# Reading a nanobody's interface with Arabidopsis lipase LIP1

A tryptophan sits at the very end of our target sequence, offering a broad aromatic surface just beyond a helix rich in lysine. The target is triacylglycerol lipase 1 (LIP1) from Arabidopsis thaliana, and the binder is a nanobody. Every structure and outcome discussed here comes from computation, and none has been measured.

Target sequence: SHLLHGSPVNSLCADLIHPANYSCTEHSIQTKDGYILALQRVASLGPRLQSGPPVLLQHGLFMAGDVWFLNSPKESLGFILADHGFDVWVGNVRGTRYSYGHVTLSDTDKEFWDWSWQDLAMYDLAEMIQYLYSISNSKIFLVGHSQGTIMSFAALTQPHVAEMVEAAALLCPISYLDHVTAPLVERMVFMHLDQMVVALGLHQINFRSDMLVKLVDSLCEGHMDCTDFLTSITGTNCCFNASKIEYYLDYEPHPSSVKNIRHLFQMIRKGTFAQYDYGYFKNLRTYGLSKPPEFILSHIPASLPMWMGYGGTDGLADVTDVEHTLAELPSSPELLYLEDYGHIDFVLGSSAKEDVYKHMIQFFRAKVKSSSW

Starting nanobody: EVQLLESGGGLVQPGGSLRLSCAASGFTFSDHYMDWVRQAPGKGPEWVSGIDKSGDWAWYADSVKGRFTISRDNSKNTLYLQMNSLRAEDTAVYYCAKEGQTLWGEYDHRGQGTLVTVSS

Here is the predicted structure of the unmutated complex.
Amino acid sequence: SHLLHGSPVNSLCADLIHPANYSCTEHSIQTKDGYILALQRVASLGPRLQSGPPVLLQHGLFMAGDVWFLNSPKESLGFILADHGFDVWVGNVRGTRYSYGHVTLSDTDKEFWDWSWQDLAMYDLAEMIQYLYSISNSKIFLVGHSQGTIMSFAALTQPHVAEMVEAAALLCPISYLDHVTAPLVERMVFMHLDQMVVALGLHQINFRSDMLVKLVDSLCEGHMDCTDFLTSITGTNCCFNASKIEYYLDYEPHPSSVKNIRHLFQMIRKGTFAQYDYGYFKNLRTYGLSKPPEFILSHIPASLPMWMGYGGTDGLADVTDVEHTLAELPSSPELLYLEDYGHIDFVLGSSAKEDVYKHMIQFFRAKVKSSSW
Amino acid sequence: EVQLLESGGGLVQPGGSLRLSCAASGFTFSDHYMDWVRQAPGKGPEWVSGIDKSGDWAWYADSVKGRFTISRDNSKNTLYLQMNSLRAEDTAVYYCAKEGQTLWGEYDHRGQGTLVTVSS
């Protein structure tokens, strides 16, 4: 009954996917370190005799699985992949509102938030891939956006994980953050805002408090252009519909840990692609090394096909840092460079279907083996 | 019973054009991706082009991009391949292939093929 729940249960299938007339089932996994993660399995309702190749969609920072379905079925990658016959799986990392459970911890415990993107890569993403591999009895196709690409690069350096992946398509690929150009991000890093947040005793970043929601609404309606604010944290976005921002705010952003933000700021300050830096002595205790171990991009198998889409106005996944990543990969990914595209355009842009997703689907179709000839 | 009947092949000089057709029957044509695959004498099959269910999206092998155009008319259950600027290396038997309802990359049916010979 309704009373047994105490409050409404959020369901991505019920909120966004069933109303659009798509098949959707809710799934969960438990990570080895106890987090309970939600996945959704999405397919077109047309006549099907068997599922197509499995594709895992891995969202970025402050997003969740909803991002792949916030626009119409003709514009949203999640729906488009389902329409083209893929067995679509949607991942939601720990700490998002779809994946806020733990076997022993509550989201109010500081220990619940003691993780960064390295844990998302090594537990969340790796175990989602394993789950899909086990169910489908086939290698999976991987799509990542932003932090989802950081997680993908890190996870794919592990041979066990890479062996379960048929091909990866990475939107706004990040492994280095030396050349972030988004002005507000640069300022927050310079001012050490991450250290100040820790000093205040905060363990999570959650923009969805009633007070923050009301403040953002006020600023957008009368005192600040929300497009200008978005530009300050991501760079220019050409192709996303700014009139939909209030609608997107019904779903996003999602929480992340303060430690994760600190880890990202370490990447910006130090120019590294490495595990979390605890400082000299704790690094020795944790890693047996005075500096955190690096993730070595050349450990990704050269045989793993990769595709990358990136934009000229992206203030987070800067072209210079993408080129640095390309220089360290063991093989050359197929590339899509869109001079006018920004960070958000790759997931919410109204033109992304034709400009981006068509090319991604061609890449995936080329990797699907045909043995029937 | 599924049938795919290719036509339009023949002998043509380099730089010439041909239009191939594939008449489909025995299934709901508009529910399936369709492809053209070619096989040169003594060679393995080579994917040429593919088209989605509605005809909104088309894909091409690098070797034919810009010269070949795939299309479909779902009201007539017919797949087409317009081949322009033909070269000697385009000489092959061209097959119409029906994909299953998934993107597993499997063709569940193909036609008997139509021979295209490009020679001066």
């Amino acid at each position: 009954s309704h009373l047994l729940h105490g409050s409404p249960v959020n369901s991505l299938c019920a909120d966004l996917i069933h109303p659009a007339n798509y098949s959707c089932t809710e799934h969960s996994i438990q990570t080895k370190d106890g987090y309970i993660l939600a996945l959704q399995r999405v397919a077109s309702l047309g006549p099907r005799l068997q599922s197509g190749p499995p594709v895992l969609l891995q969202h970025g920072l402050f997003m969740a699985g909803d991002v792949w379905f916030l626009n119409s079925p003709k514009e949203s990658l999640g729906f488009i992949l389902a329409d083209h016959g893929f067995d679509v799986w949607v991942g939601n990392v720990r700490g998002t509102r779809y994946s806020y459970g733990h076997v022993t911890l509550s989201d109010t415990d500081k220990e619940f938030w003691d993780w960064s993107w390295q844990d998302l890569a090594m537990y969340d993403l790796a175990e989602m891939i394993q789950y899909l591999y086990s169910i489908s009895n086939s290698k999976i196709f991987l799509v990542g956006h932003s932090q989802g690409t950081i997680m993908s690069f890190a996870a794919l350096t592990q041979p066990h994980v890479a062996e379960m992946v048929e091909a990866a398509a990475l939107l706004c690929p990040i492994s280095y953050l030396d050349h972030v150009t988004a002005p507000l991000v640069e300022r927050m890093v310079f001012m050490h805002l991450d250290q100040m947040v820790v000093a205040l005793g905060l363990h999570q970043i959650n923009f969805r408090s009633d007070m923050l929601v009301k403040l953002v609404d006020s600023l957008c309606e009368g005192h600040m252009d929300c497009t200008d604010f978005l530009t300050s944290i991501t760079g220019t976005n050409c192709c996303f519909n700014a009139s939909k921002i209030e609608y997107y705010l019904d779903y996003e952003p999602h929480p992340s840990s303060v430690k994760n933000i600190r880890h990202l700021f370490q990447m910006i300050r130090k120019g590294t692609f490495a595990q979390y830096d605890y400082g000299y002595f704790k690094n020795l205790r944790t890693y047996g090394l005075s500096k955190p171990p690096e993730f070595i991009l050349s450990h990704i198998p050269a045989s793993l096909p990769m595709w990358m889409g990136y934009g000229g106005t992206d203030g987070l996944a800067d072209v210079t840092d993408v080129e640095h990543t390309l220089a360290e990969l063991p093989s050359s990914p197929e590339l899509l460079y869109l001079e006018d595209y920004g960070h958000i355009d790759f997931v919410l842009g109204s033109s992304a279907k034709e400009d981006v997703y068509k090319h991604m689907i061609q890449f995936f179709r080329a990797k699907v083996k045909s043995s029937s000839w | 019973e599924v049938q795919l009947l290719e036509s339009g092949g023949g002998l043509v000089q380099p730089g010439g054009s041909l239009r191939l057709s594939c008449a489909a029957s025995g299934f709901t044509f508009s529910d399936h991706y369709m492809d053209w695959v070619r096989q040169a004498p003594g060679k393995g099959p080579e994917w040429v082009s593919g088209i989605d269910k509605s005809g909104d999206w088309a894909w091409y092998a690098d070797s034919v991009k810009g010269r070949f155009t795939i299309s479909r008319d779902n009201s007539k259950n017919t797949l087409y391949l317009q081949m322009n600027s033909l070269r000697a290396e385009d000489t092959a038997v061209y097959y119409c292939a029906k994909e299953g309802q998934t993107l597993w990359g499997e063709y569940d049916h193909r036609g008997q093929g139509t021979l295209v010979t490009v020679s001066s």

Residues are numbered sequentially along each chain, without an antibody numbering scheme. At the start, the nanobody's framework and CDR3 surround that tryptophan, the target's Trp373, while CDR2 lies against the helix carrying the target's Gln362 and Arg365. Each variant is compared with the parent sequence, meaning the best design so far.

## W59Y

What happens if the binder's Trp59, in CDR2, becomes tyrosine? The change is predicted to boost binding, and it is kept.

Tryptophan rests against the target's Gln362 and Arg365 and hydrogen bonds to Gln362. Tyrosine keeps both neighbours, adds Ala366 and bonds to Arg365 instead. The pose also shifts: the binder's Trp47 meets the target's Ala366, Lys369 and Ser370, while the binder's Tyr33 and Trp57 lose hydrogen bonds. The smaller ring may let the nanobody settle better along the helix.

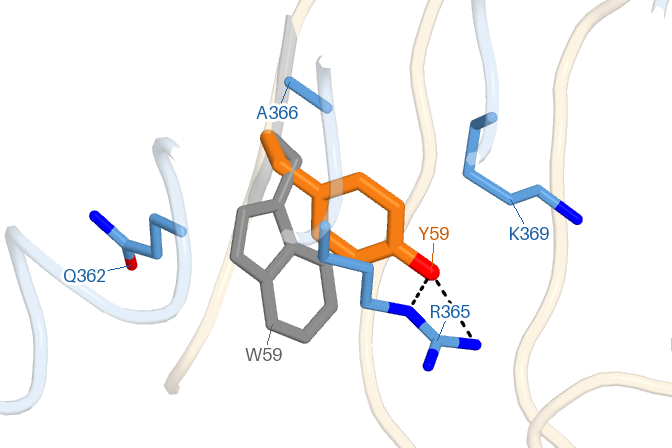
W59Y, with the old binder laid onto the new pose, shows the old side chain in gray, the new in orange, and target Gln362, Arg365, Ala366 and Lys369 in blue. Only one of the repeated predictions is pictured each time, with dashes for its possible hydrogen bonds; the text counts only contacts that most of the models share.

## Y59D

Can aspartate serve at the same position? It is predicted to diminish binding greatly, so Tyr59 stays.

Tyrosine covers the target's Gln362, Arg365 and Ala366, whereas the aspartate variant cannot be placed reliably. A negative charge near arginine sounds attractive, but a short carboxylate probably cannot replace the ring's packing.

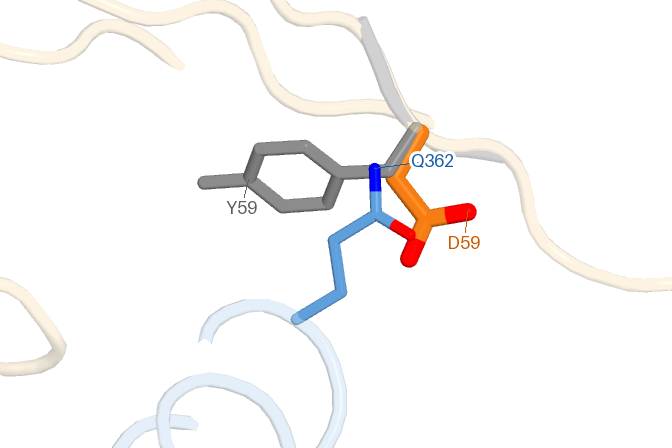
Y59D is shown with target Gln362, the old binder overlaid on the new pose.

## D35Y

What does tyrosine do in place of the binder's Asp35, in CDR1? Predicted binding is sharply diminished, and the parent sequence stands.

Asp35 forms a salt bridge with the target's Lys369. With tyrosine, no trustworthy pose emerges. Either the lost charge or the added bulk could be responsible, and this variant alone cannot separate them.

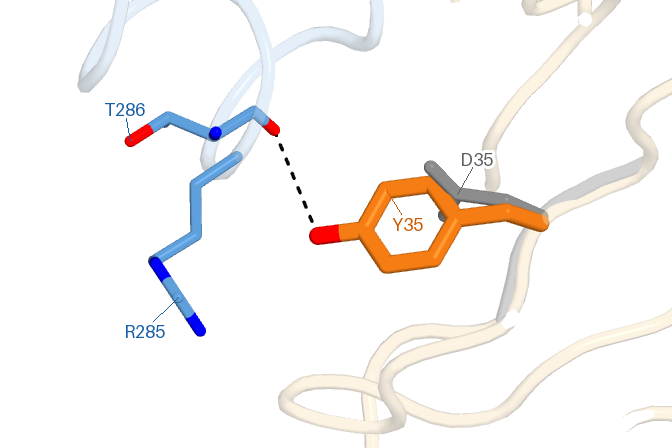
D35Y is shown with target Arg285 and Thr286, the old binder overlaid on the new pose.

## A58D

How does aspartate fare in place of the binder's Ala58, in CDR2? This change is predicted to diminish binding and is dropped.

Alanine only grazes the target's Gln362, while aspartate hydrogen bonds to it through both backbone and side chain. Those gains do not explain the result. The cost of stripping water from a carboxylate may matter, as may a new close approach between the binder's Asp62 and the target's Glu334, both negative.

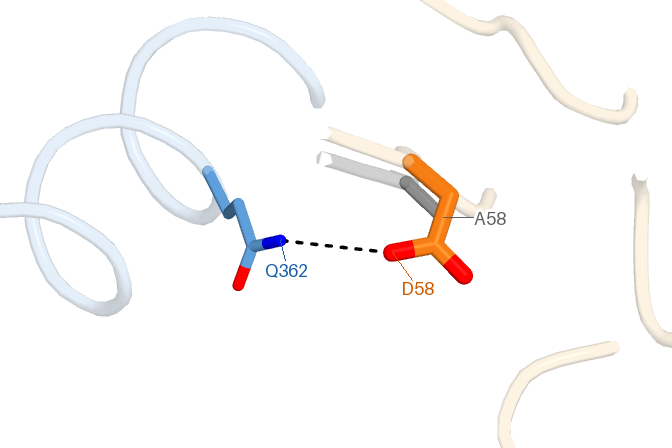
A58D is shown with target Gln362.

## D35N

What if the binder's Asp35 becomes asparagine, its neutral counterpart? The variant is predicted to diminish binding severely, so aspartate remains.

Where the parent sequence has a salt bridge to the target's Lys369, this variant has no dependable pose. Asparagine is nearly the same size as aspartate, so lost charge is the simplest explanation covering both replacements here.

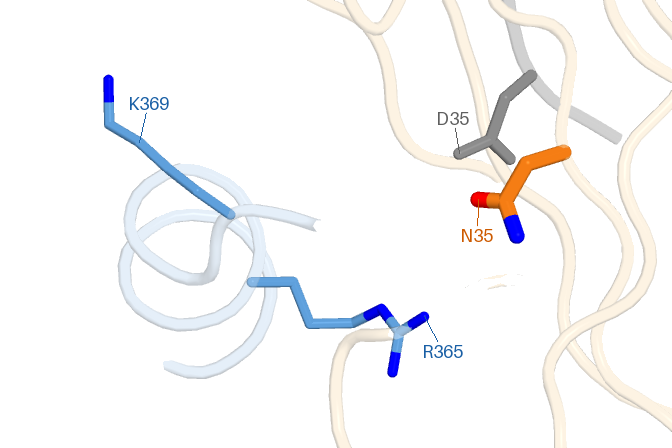
D35N is shown with target Arg365 and Lys369.

## A58T

Does threonine suit the binder's position 58? It is predicted to boost binding, and it joins the parent sequence.

Alanine's glancing contact with the target's Gln362 becomes a hydrogen bond from the binder's backbone, and the binder's Thr102 gains contact with the target's Leu49. Aspartate makes that backbone bond too, so threonine's advantage may lie in allowing it without adding a charge.

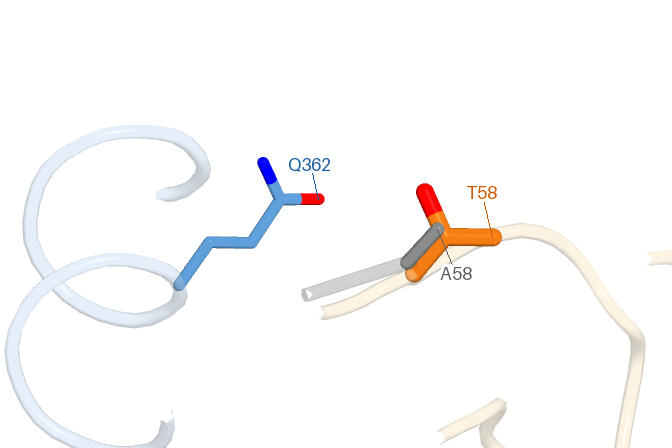
A58T is shown with target Gln362.

## Y33W and T102M

What follows when the binder's Tyr33 in CDR1 becomes tryptophan and its Thr102 in CDR3 becomes methionine? Together they are predicted to diminish binding greatly, and neither is kept.

In the parent sequence, Tyr33 leans on the target's Arg365, and Thr102 on its Leu49 and Gln50. The variant yields no reliable arrangement to inspect. Both replacements are larger, so crowding is plausible, but we cannot assign the loss to either one.

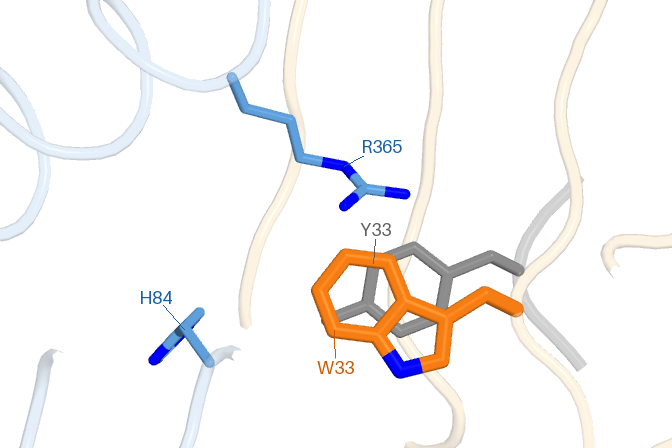
Y33W is shown with target His84 and Arg365.

## K53D and Y107F

What about turning the binder's Lys53 in CDR2 into aspartate and its Tyr107 in CDR3 into phenylalanine? A large boost to binding is predicted, and both changes are carried forward.

Lys53 has no consistent partner, whereas Asp53 forms a salt bridge with the target's Arg48. Phe107 still lies against the target's Trp373 but gives up tyrosine's hydrogen bond to Lys369. The binder's Trp104 also loses a bond to the backbone of the target's Gly85. The new charge pair is an appealing explanation, although neither change is tested alone.

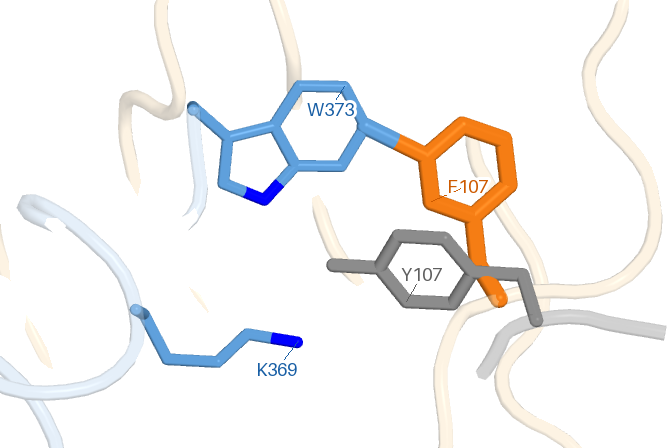
Y107F is shown with target Lys369 and Trp373.

## W57I

Can isoleucine stand in for the binder's Trp57, in CDR2? It is predicted to diminish binding by a wide margin, and the parent sequence is unchanged.

Tryptophan spans the target's His84, Lys358 and Ile361, but isoleucine no longer reaches Ile361. Although the binder's Tyr59 gains contacts, its Asp35 loses the salt bridge to the target's Lys369, and CDR3 loses contacts with the target's His84. Hydrophobicity alone seems insufficient here, perhaps because a flat ring helps position the rest of the interface.

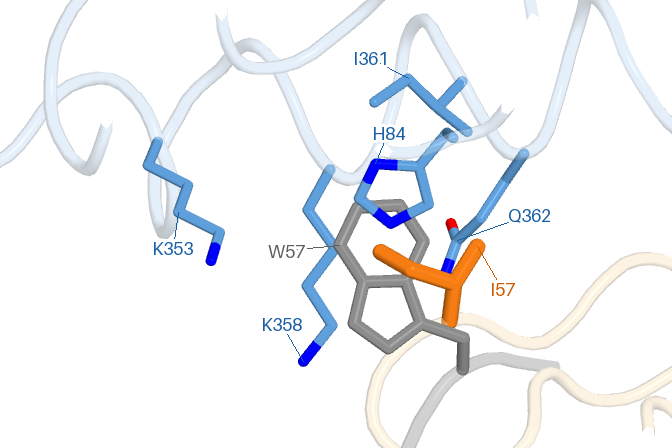
W57I is shown with target His84, Lys353, Lys358, Ile361 and Gln362.

## W104F

How does phenylalanine compare with the binder's Trp104, in CDR3? Predicted binding is about the same, so tryptophan stays.

Both rings contact the target's Gly52, Pro53, Gly85, Phe86, Arg365 and Val368. Phenylalanine lacks the ring nitrogen that bonds to the backbone of the target's His84. Meanwhile, the binder's Leu103 switches its backbone hydrogen bond from the target's Arg365 to Ser51. Aromatic packing may matter more at this position than the ring's hydrogen bond.

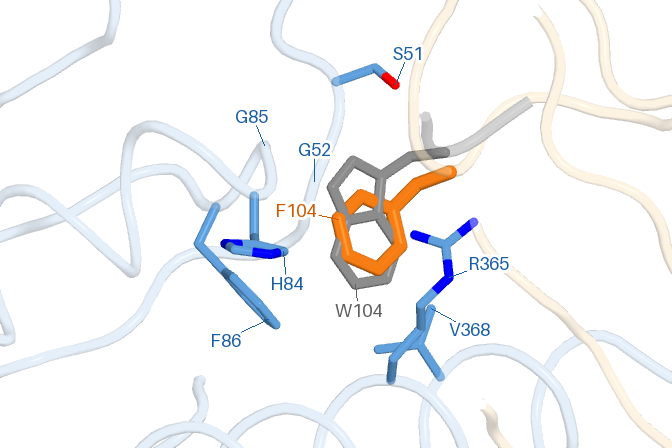
W104F is shown with target Gly52, His84, Gly85, Phe86, Arg365 and Val368.

## L103W

What does tryptophan do next door, in place of the binder's Leu103? Binding is predicted to diminish, and leucine is retained.

Leucine touches the target's Arg48 and His84. Tryptophan adds Gln50, Ser51 and Gly85, with a hydrogen bond to the Gln50 backbone. However, the binder's Asp53 loses its salt bridge to Arg48, and the binder's Pro45 leaves the target's Trp373. The larger ring may disrupt more valuable contacts than it creates.

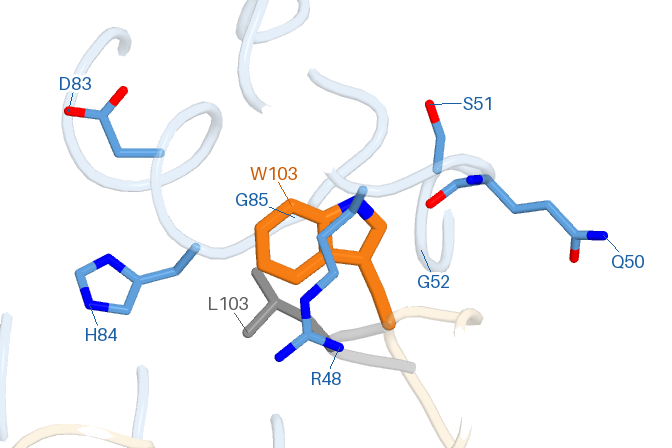
L103W is shown with target Arg48, Gln50, Ser51, His84 and Gly85.

## W57Y

What if the binder's Trp57 becomes tyrosine? This change is predicted to boost binding slightly and enters the parent sequence.

Tyrosine preserves the contacts with the target's His84, Lys358 and Ile361, adds Gln362 and hydrogen bonds to His84. Set beside isoleucine, it suggests that this position favors an aromatic ring, with a small benefit from a well-placed hydroxyl.

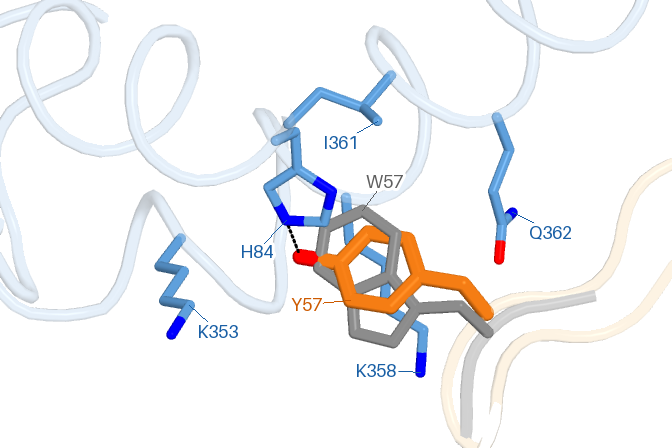
W57Y is shown with target His84, Lys353, Lys358, Ile361 and Gln362.

## F107M

Can methionine take over from the binder's Phe107, in CDR3? It leaves predicted binding essentially unchanged, and phenylalanine remains.

In the current parent sequence, Phe107 touches the target's Lys369 and Trp373, while methionine retains only Trp373. Elsewhere, the binder's Tyr33 gains a hydrogen bond to the target's Arg48, and the binder's Asp56 loses a salt bridge to the target's Lys358. Such exchanges may cancel, and a flexible nonpolar side chain appears adequate here.

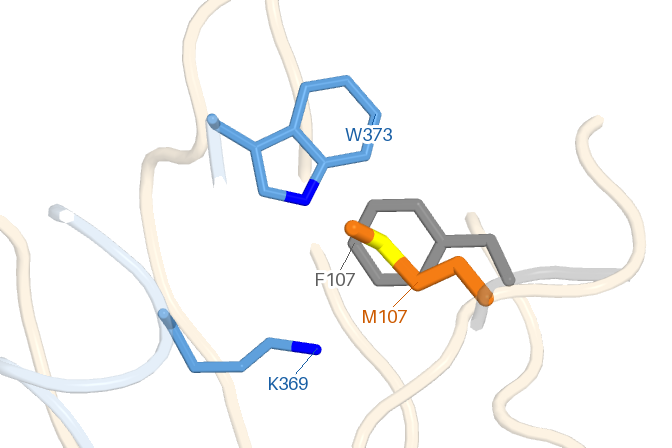
F107M is shown with target Lys369 and Trp373.

## Q101Y

What comes of replacing the binder's Gln101, in CDR3, with tyrosine? A slight boost to binding is predicted, and the change is kept.

Glutamine merely brushes the target's Arg48. Tyrosine rests against it and hydrogen bonds to it through the backbone, and the binder's Asp31 gains a backbone bond to it as well. The ring may help steady that long, flexible arginine.

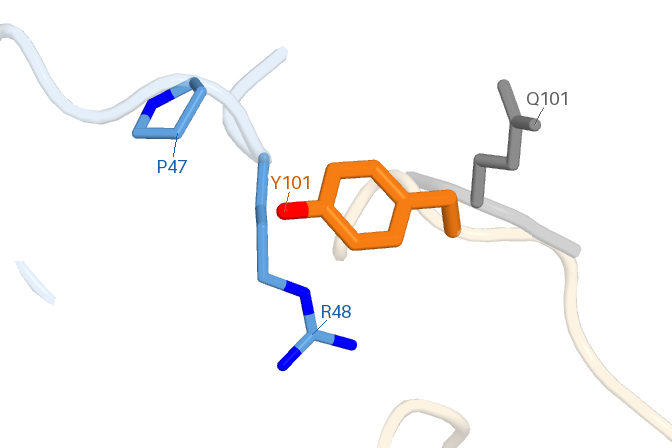
Q101Y is shown with target Pro47 and Arg48.

## What this target wants from a binder

The best design overall carries K53D, W57Y, A58T, W59Y, Q101Y and Y107F. Together they are predicted to boost binding greatly over the start, and the interface is modelled with confidence.

Final nanobody: EVQLLESGGGLVQPGGSLRLSCAASGFTFSDHYMDWVRQAPGKGPEWVSGIDDSGDYTYYADSVKGRFTISRDNSKNTLYLQMNSLRAEDTAVYYCAKEGYTLWGEFDHRGQGTLVTVSS

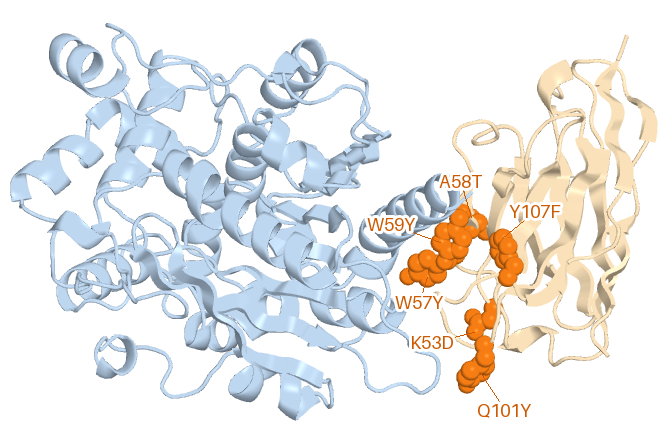
The whole final complex is shown with the target in pale blue, the binder in pale orange, and side chains that differ from the start as orange spheres.

The predictions favor acidic side chains placed against the target's basic ones. The clearest case is the binder's Asp35 opposite Lys369. Its Asp53 pairs with the target's Arg48, though it arrives alongside another change, and its Glu99, never varied, bridges the target's Arg365 and Lys369.

Along the target's helix, the predictions favor aromatic rings at binder positions 57 and 59, with tyrosine the best of those tried and a neutral threonine between them. In CDR3, they lean slightly toward tyrosine at 101, prefer leucine to tryptophan at 103, and accept tryptophan or phenylalanine at 104. Phenylalanine or methionine at 107 joins the framework's nonpolar surface around the target's Trp373.

They argue against removing the charge at binder position 35, placing aspartate at 58 or 59, giving up the ring at 57, or enlarging 33 and 102 together. Added contacts alone do not ensure better predicted binding, particularly when they come at the expense of an existing salt bridge.